# Reshaping a nanobody against a cytochrome c domain protein

The target is a cytochrome c domain-containing protein from Acidobacteriaceae: MDEVKHRNRKTIVLHPMYALLAASILLPGCRSSPPLTPRQALGQHLYNVRCEHCHGENDLALKPAPPDIRGVLVRAKLPDGEPATDLEVRRIVLSGKGKMPSFAGRFTEPQMQALLAYLHSDTD

The starting nanobody, numbered sequentially along its chain: DVQLQESGGGLVQAGGSLRLSCAASGSVSLSFLSGWWRQAPGKEREFVARIIGGSDIDLADSVKGRFTISIDSAENTLALQMNRLKPEDTAVYYCFAFDNGKYWGQGTQVTVSS

Modelled complex:
Amino acid sequence: MDEVKHRNRKTIVLHPMYALLAASILLPGCRSSPPLTPRQALGQHLYNVRCEHCHGENDLALKPAPPDIRGVLVRAKLPDGEPATDLEVRRIVLSGKGKMPSFAGRFTEPQMQALLAYLHSDTD
Amino acid sequence: DVQLQESGGGLVQAGGSLRLSCAASGSVSLSFLSGWWRQAPGKEREFVARIIGGSDIDLADSVKGRFTISIDSAENTLALQMNRLKPEDTAVYYCFAFDNGKYWGQGTQVTVSS
Repeated sequence: MDEVKHRNRKTIVLHPMYALLAASILLPGCRSSPPLTPRQALGQHLYNVRCEHCHGENDLALKPAPPDIRGVLVRAKLPDGEPATDLEVRRIVLSGKGKMPSFAGRFTEPQMQALLAYLHSDTD
Repeated sequence: DVQLQESGGGLVQAGGSLRLSCAASGSVSLSFLSGWWRQAPGKEREFVARIIGGSDIDLADSVKGRFTISIDSAENTLALQMNRLKPEDTAVYYCFAFDNGKYWGQGTQVTVSS
């Protein structure tokens, strides 16, 4: 059921530290999503509390249902066709769009950066 | 702690009116996203009305033309004006708010006698 504890991690591009760590750690054979960094984990929590109820479960019965936007910053475009960039996501979150209310004043800068970091993760 | 407190329920004759009110304590703004759901005996909770950003209003088809939702941003209170009530409107009515989490009130009984 569970795994080997303590580990973690992400894409490994750079070799220096991660390559050495990978050599010394038994990694699971299952290809599940890598563990989120602490910043991404905060972003996931913020997404689950503030976004998922509309952009996933649609607890408010919106019509049409808002699209699932997890991992949206891995893609080239947002669901509305605009470029999938940190700037555009930040603008929509802080200004609102259509039935999505403005979240201005509801995120500290570290919280916004955490949310954006989570949306860059491919957790699906 | 955030709490939502409903008031204004009661017994009313068919064709009559009631006005429900909901006040929020704590850091939740009812102007952000709030609304009313109801649950009749033996049925699932169902959507009645919602207001988003203080101005985007949606109503269930079964209550359009009879119910009006409004918010007083200065008092942080949400109201549901219910007119031309029918026995089918009999239910417990719940205030709902979403602001950094979901919050439900305890509910207020509305009973419409025929």

Every structure and binding outcome here is computed rather than measured.

## 1. Gly53Arg

The binder's Gly53, in CDR2, has no lasting contact with the target. Should Gly53Arg bind worse than the starting design? No, it is predicted to bind far better, and becomes the running best.

Arg53 lies against the target's Ser102 and Ala104 and hydrogen-bonds to the backbone of both. Nearby, the binder's Ser55 gains a bond to the backbone of target Gly98, while its Asp56 loses a salt bridge to target Lys99. Fastening this loop probably outweighs both that loss and the like charge of the target's Arg106 close by.

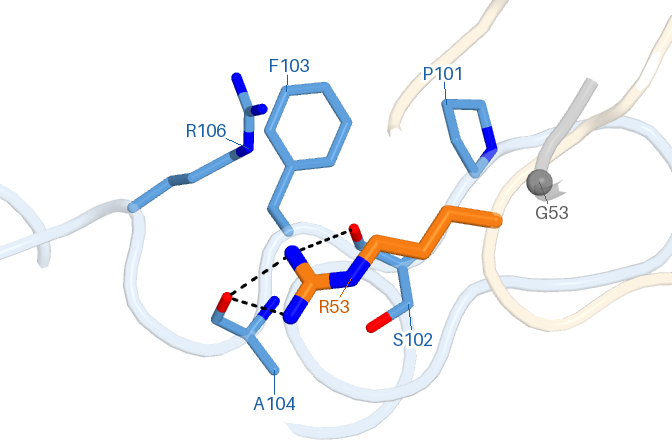
Gly53Arg near the target's Ser102, Ala104 and Arg106, with the old residue gray, the new one orange and target residues blue. Each close-up shows one of several predicted models, with close polar atoms joined by dashes; the description keeps to bonds found in a majority of the models.

## 2. Leu33Phe

In CDR1, Leu33 rests on the target's Leu60 and Pro101. Would you agree that Leu33Phe makes a better binder? The prediction disagrees: it is far worse than the running best.

No reliable binding arrangement emerges. The ring may be too bulky for its present surroundings, which include the binder's own Phe32.

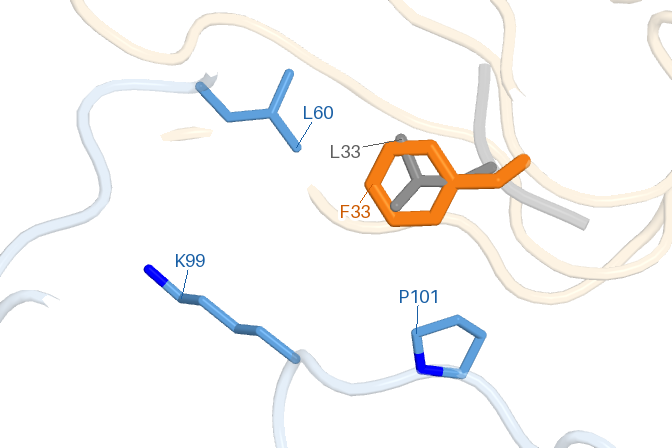
Leu33Phe with the target's Leu60, Lys99 and Pro101.

## 3. Phe32Leu and Phe98Leu

The binder's Phe32 covers the target's Pro101, Phe103 and Arg106, and its Phe98, in CDR3, meets target His53. Do Phe32Leu and Phe98Leu leave binding better or worse? Much worse, by prediction.

The complex cannot be modelled with confidence. Shrinking both rings may leave the interface underfilled, though the effects cannot be separated.

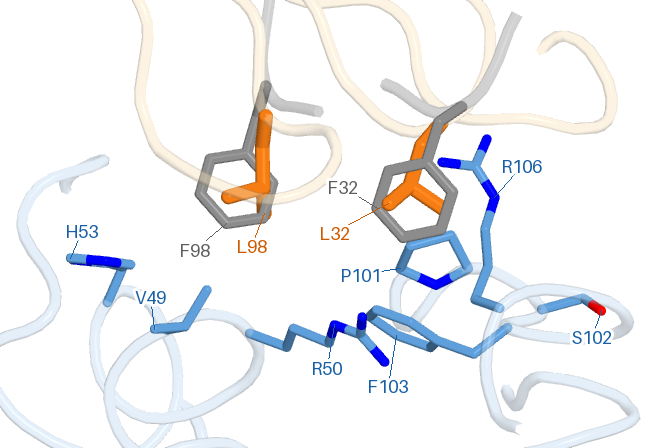
Phe32Leu and Phe98Leu with target residues including His53, Pro101, Phe103 and Arg106.

## 4. Arg53Ile

The binder's Arg53 holds the target's backbone at Ser102 and Ala104. Is binding enhanced by Arg53Ile? No, predicted binding is greatly diminished, and arginine stays.

The mutant finds no convincing position on the target. Isoleucine is shorter and branched, with no side-chain hydrogen-bond donor, so it probably cannot reproduce arginine's hold.

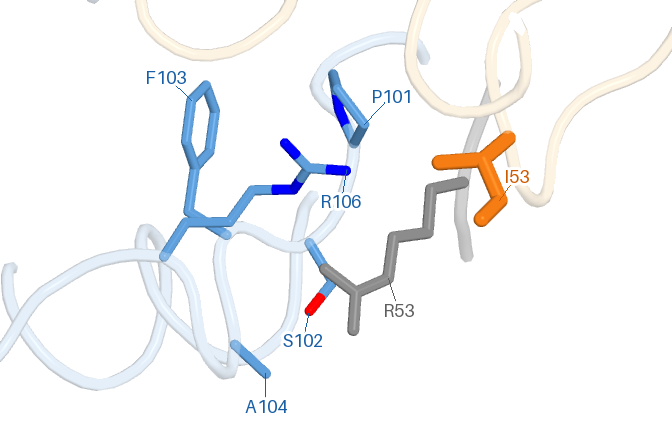
Arg53Ile beside the target's loop from Pro101 to Arg106.

## 5. Ser31Phe and Leu33Phe

In CDR1, Ser31 makes no consistent contact, while Leu33 touches the target's Leu60 and Pro101. Is complex formation favored or disfavored by Ser31Phe with Leu33Phe? It is predicted to be strongly disfavored.

The binding geometry is again uncertain. The mutant has three consecutive phenylalanines, which may crowd the loop.

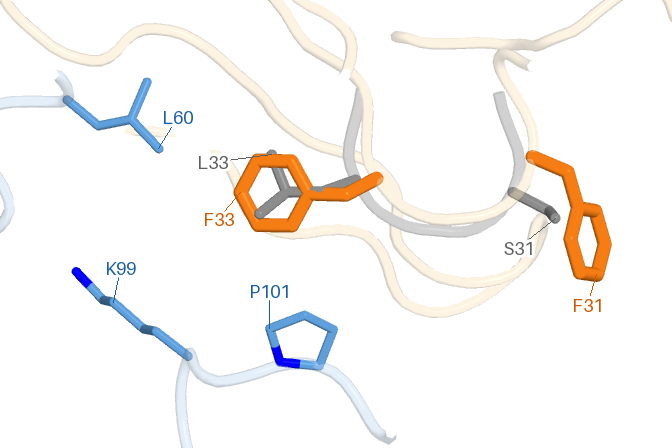
Leu33Phe and Ser31Phe with the target's Leu60, Lys99 and Pro101.

## 6. Ile57Thr and Phe98Leu

The binder's Ile57, in CDR2, has no regular target partner, and its Phe98 leans on target His53. How do Ile57Thr and Phe98Leu alter the interaction? The modelled interaction is enhanced, and both replacements enter the running best.

Thr57 also stays clear of the target, and Leu98 only grazes its His53 and Leu60. The binder's Asp99 gains a backbone hydrogen bond to target Arg106, while its Lys102 packs less against target Asp59. CDR3 may settle differently around the smaller side chain, but neither replacement can be credited alone.

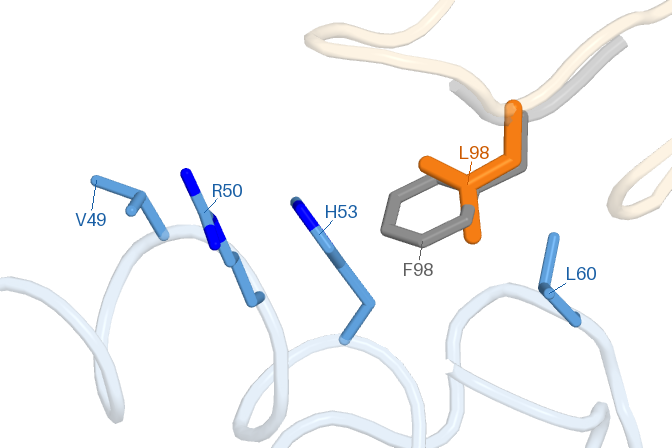
Phe98Leu near the target's Val49, Arg50, His53 and Leu60.

## 7. Ser31Phe, Phe32Leu and Leu33Phe

Back in CDR1, Ser31 is unengaged, Phe32 contacts the target's Pro101, Phe103 and Arg106, and Leu33 contacts its Leu60 and Pro101. Should Ser31Phe, Phe32Leu and Leu33Phe together bind worse than the running best? No, they are expected to bind better, and all three are carried forward.

Leu32 keeps the same partners, while Phe33 extends its reach to the target's Cys54 and Leu62. Phe31 only brushes target Arg106, to which the binder's Leu30 gains a backbone hydrogen bond.

Each replacement appeared earlier in a mutant that fared badly. Plausibly, the smaller residue at 32 makes room for the ring at 33, although positions 57 and 98 have also changed since then.

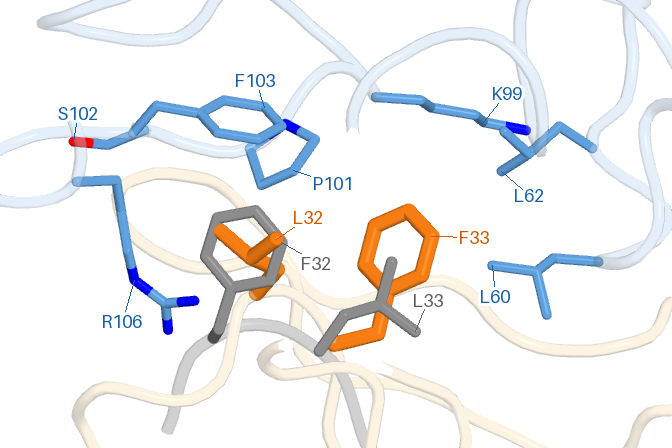
Phe32Leu and Leu33Phe among target residues including Leu60, Leu62, Pro101, Phe103 and Arg106.

## 8. Arg50Val and Ser55Leu

In CDR2, Arg50 hydrogen-bonds to the backbone of target Leu60, and Ser55 to that of target Gly98. Is it fair to claim that Arg50Val with Ser55Leu binds better? No, the pair is predicted to bind far worse.

No trustworthy complex results. Neither new side chain can hydrogen-bond, so the loss of either anchor, or both, may be responsible.

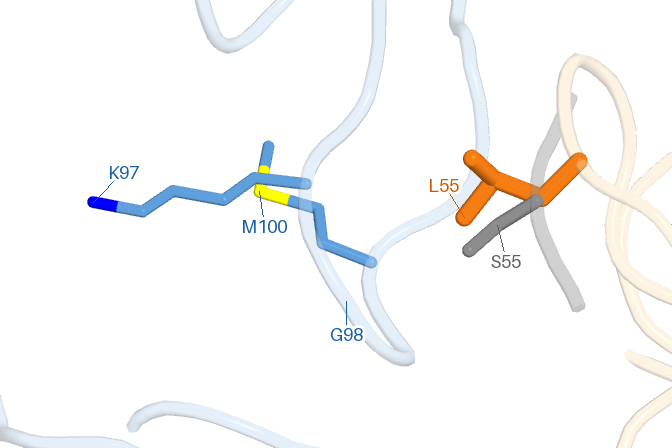
Ser55Leu near the target's Lys97, Gly98 and Met100.

## 9. Thr57Ile and Lys102Leu

The binder's Thr57 has no settled contact, and its Lys102, in CDR3, forms a salt bridge with target Asp59. Do Thr57Ile and Lys102Leu leave binding better or worse? Worse, in the prediction, so neither is kept.

Leu102 rests on target Leu60, but the salt bridge is gone, as is the backbone bond from binder Asp99 to target Arg106. The hydrophobic contact may be a poor trade, though restoring Ile57 could also matter.

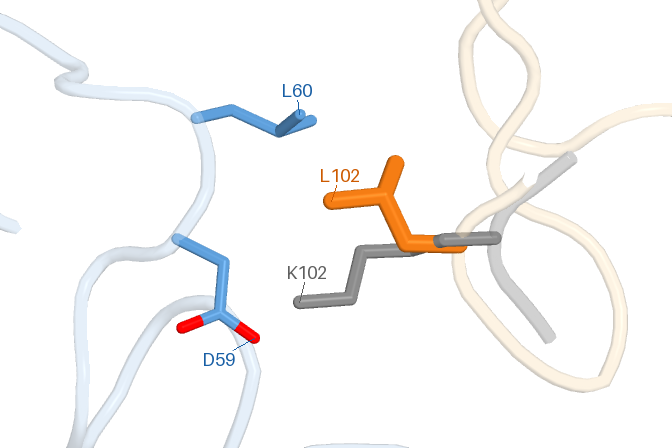
Lys102Leu with the target's Asp59 and Leu60.

## 10. Phe33Leu and Arg53Lys

The binder's Phe33 sits among the target's Cys54, Leu60, Leu62 and Pro101, and its Arg53 bonds to target Ser102 and Ala104. Is binding enhanced by Phe33Leu with Arg53Lys? No, computed binding drops sharply.

The nanobody's placement becomes doubtful. Lysine keeps the charge but lacks arginine's broad hydrogen-bonding tip, and leucine fills less space than phenylalanine. Either could be at fault.

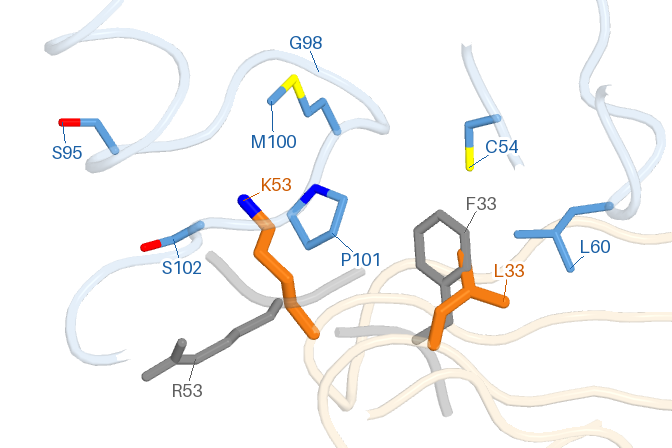
Arg53Lys and Phe33Leu with target residues including Cys54, Leu60, Pro101 and Ser102.

## 11. Phe33Leu

Here only the binder's Phe33 changes, the ring between the target's Cys54, Leu60, Leu62 and Pro101. Is complex formation favored or disfavored by Phe33Leu? Heavily disfavored, according to the prediction.

With no dependable binding mode, this replacement alone could account for the previous result. Leucine served at 33 while 32 was phenylalanine, but leucines at both positions, as in mutant 3, seem to provide too little bulk.

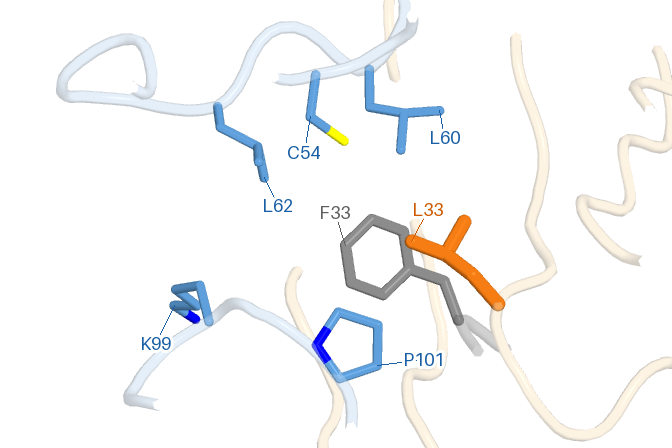
Phe33Leu with the target's Cys54, Leu60, Leu62, Lys99 and Pro101.

## 12. Arg50Val, Ile52Met and Arg53Ile

In CDR2, Arg50 bonds to target Leu60, Ile52 lies against target Lys99 and Pro101, and Arg53 bonds to target Ser102 and Ala104. How do Arg50Val, Ile52Met and Arg53Ile alter the interaction? The predicted interaction is greatly diminished.

No credible arrangement is found. Losing both arginines' hydrogen bonds is a likely cause, and Arg53Ile was already damaging alone, so little can be said about methionine.

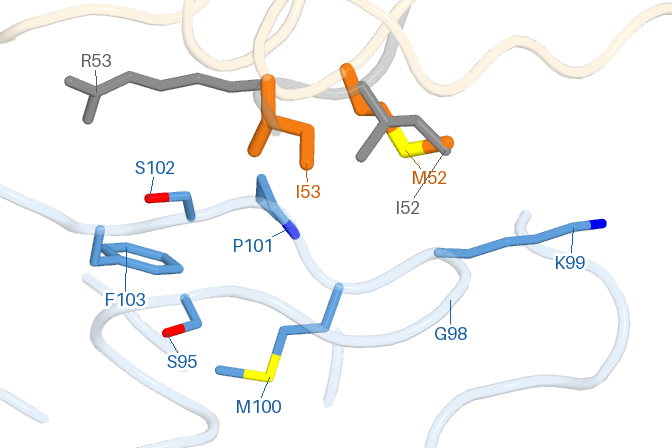
Arg53Ile and Ile52Met, laid onto the earlier design's pose, with target residues including Lys99, Pro101 and Ser102.

## 13. Leu30Ala and Asp58Phe

The binder's Leu30 bonds through its backbone to target Arg106, and its Asp58, in CDR2, forms a salt bridge with target Lys99. Should Leu30Ala with Asp58Phe bind worse than the running best? Yes, far worse, as modelled.

Ala30 preserves the backbone bond. Phe58 still touches the target's lysine but cannot pair with its charge. The missing salt bridge is the visible suspect, though leucine may also support the shape of CDR1.

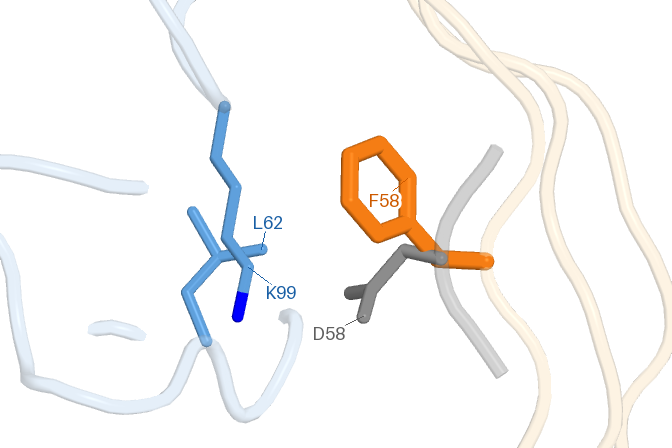
Asp58Phe with the target's Leu62 and Lys99.

## 14. Phe33Tyr, Phe96Tyr and Leu98Phe

The binder's Phe33 contacts the target's Cys54, Leu60, Leu62 and Pro101. In CDR3, Phe96 rests on that same Leu60, and Leu98 skims it. Would you agree that Phe33Tyr, Phe96Tyr and Leu98Phe make a better binder? The prediction says no, it binds worse.

Tyr33 hydrogen-bonds to the backbone of target Lys99 but loses Cys54, and Tyr96 hardly reaches Leu60. Phe98 packs against target His53 and Leu60, while binder Asp99 loses its backbone bond to target Arg106. The added hydroxyls may disturb the hydrophobic fit, but no replacement is isolated.

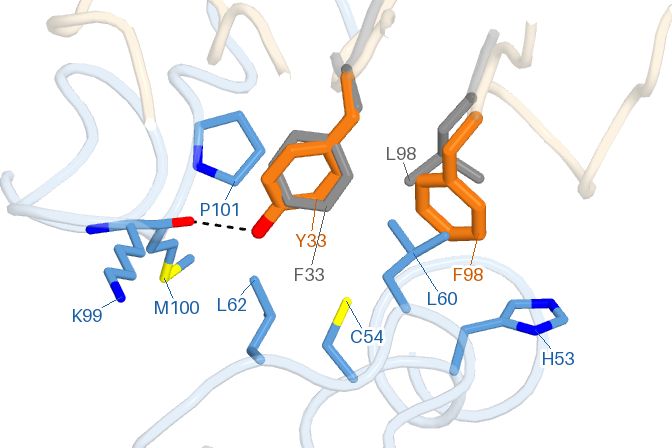
Phe33Tyr and Leu98Phe with target residues including His53, Cys54, Leu60 and Lys99.

## 15. Arg53Ser, Asn100Asp and Lys102Leu

The binder's Arg53 bonds to target Ser102 and Ala104, its Asn100 grazes target Arg106, and its Lys102 pairs with target Asp59. Do Arg53Ser, Asn100Asp and Lys102Leu leave binding better or worse? The computed outcome is far worse.

Ser53 retains a bond to target Ser102 only, Asp100 makes just glancing contacts, and Leu102 exchanges the salt bridge for packing on target His53, Asp59 and Leu60. Binder Ser29 gains a bond to target Arg106, but Leu30 and Leu32 let go of it, and binder Ser55 releases target Gly98. The combined losses probably loosen the interface.

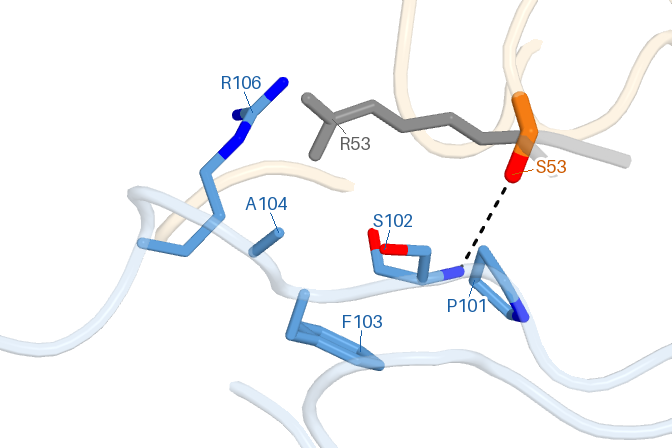
Arg53Ser near the target's Ser102, Ala104 and Arg106.

## 16. Arg53Leu

The binder's Arg53 bonds to the target's Ser102 and Ala104 despite the positive Arg106 nearby. Is binding enhanced by Arg53Leu? No, it is predicted to be much diminished.

The mutant has no well-defined placement. As with isoleucine, removing the charge repulsion apparently cannot make up for losing arginine's reach and hydrogen bonds.

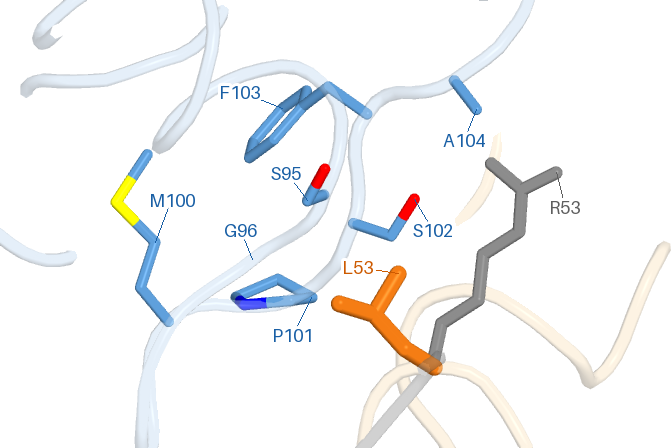
Arg53Leu, laid onto the earlier design's pose, with target residues including Pro101, Ser102 and Ala104.

## 17. Phe33Ile

The binder's Phe33 spans the target's Cys54, Leu60, Leu62 and Pro101. Is complex formation favored or disfavored by Phe33Ile? It is computed to be strongly disfavored.

Ile33 keeps Leu60 and Pro101 but misses Cys54 and Leu62. The binder's Leu30 and Asp99 also lose their backbone bonds to target Arg106, suggesting that the ring helps seat the wider interface.

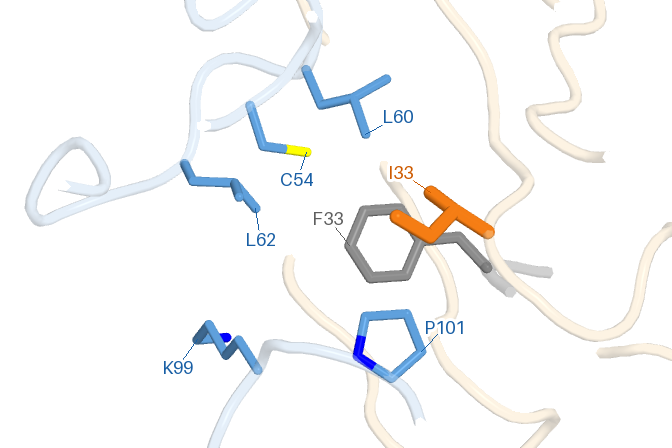
Phe33Ile with the target's Cys54, Leu60, Leu62, Lys99 and Pro101.

## What this target wants

The best design overall is mutant 7, carrying Ser31Phe, Phe32Leu, Leu33Phe, Gly53Arg, Ile57Thr and Phe98Leu. Its interface is confidently modelled, and it is predicted to bind far better than the start.

Its sequence: DVQLQESGGGLVQAGGSLRLSCAASGSVSLFLFSGWWRQAPGKEREFVARIIRGSDTDLADSVKGRFTISIDSAENTLALQMNRLKPEDTAVYYCFALDNGKYWGQGTQVTVSS

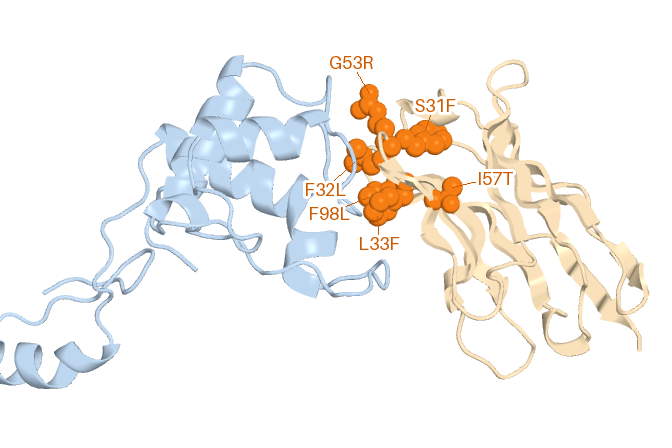
The final complex, with the target pale blue, the binder pale orange and side chains that differ from the start as orange spheres.

The predictions favor a hydrophobic center built on the target's Leu60 and Pro101. Binder Phe33 touches both and reaches Cys54 and Leu62, seemingly provided its neighbor is the smaller Leu32. The binder's Trp37 and Phe96 add cover on Leu60, and its Ile52 on Pro101.

Around that center, they favor hydrogen bonds to the target's loop backbone. The clearest case is binder Arg53, on Ser102 and Ala104. Binder Arg50 on Leu60 and Ser55 on Gly98 look useful too, though neither was changed alone. Complementary charges complete the interface: binder Asp58 with target Lys99, binder Asp99 with target Arg106, and binder Lys102 with target Asp59.

The predictions argue against hydrophobic replacements for these polar anchors, against giving up arginine at binder position 53, and against having two leucines or two phenylalanines at binder positions 32 and 33.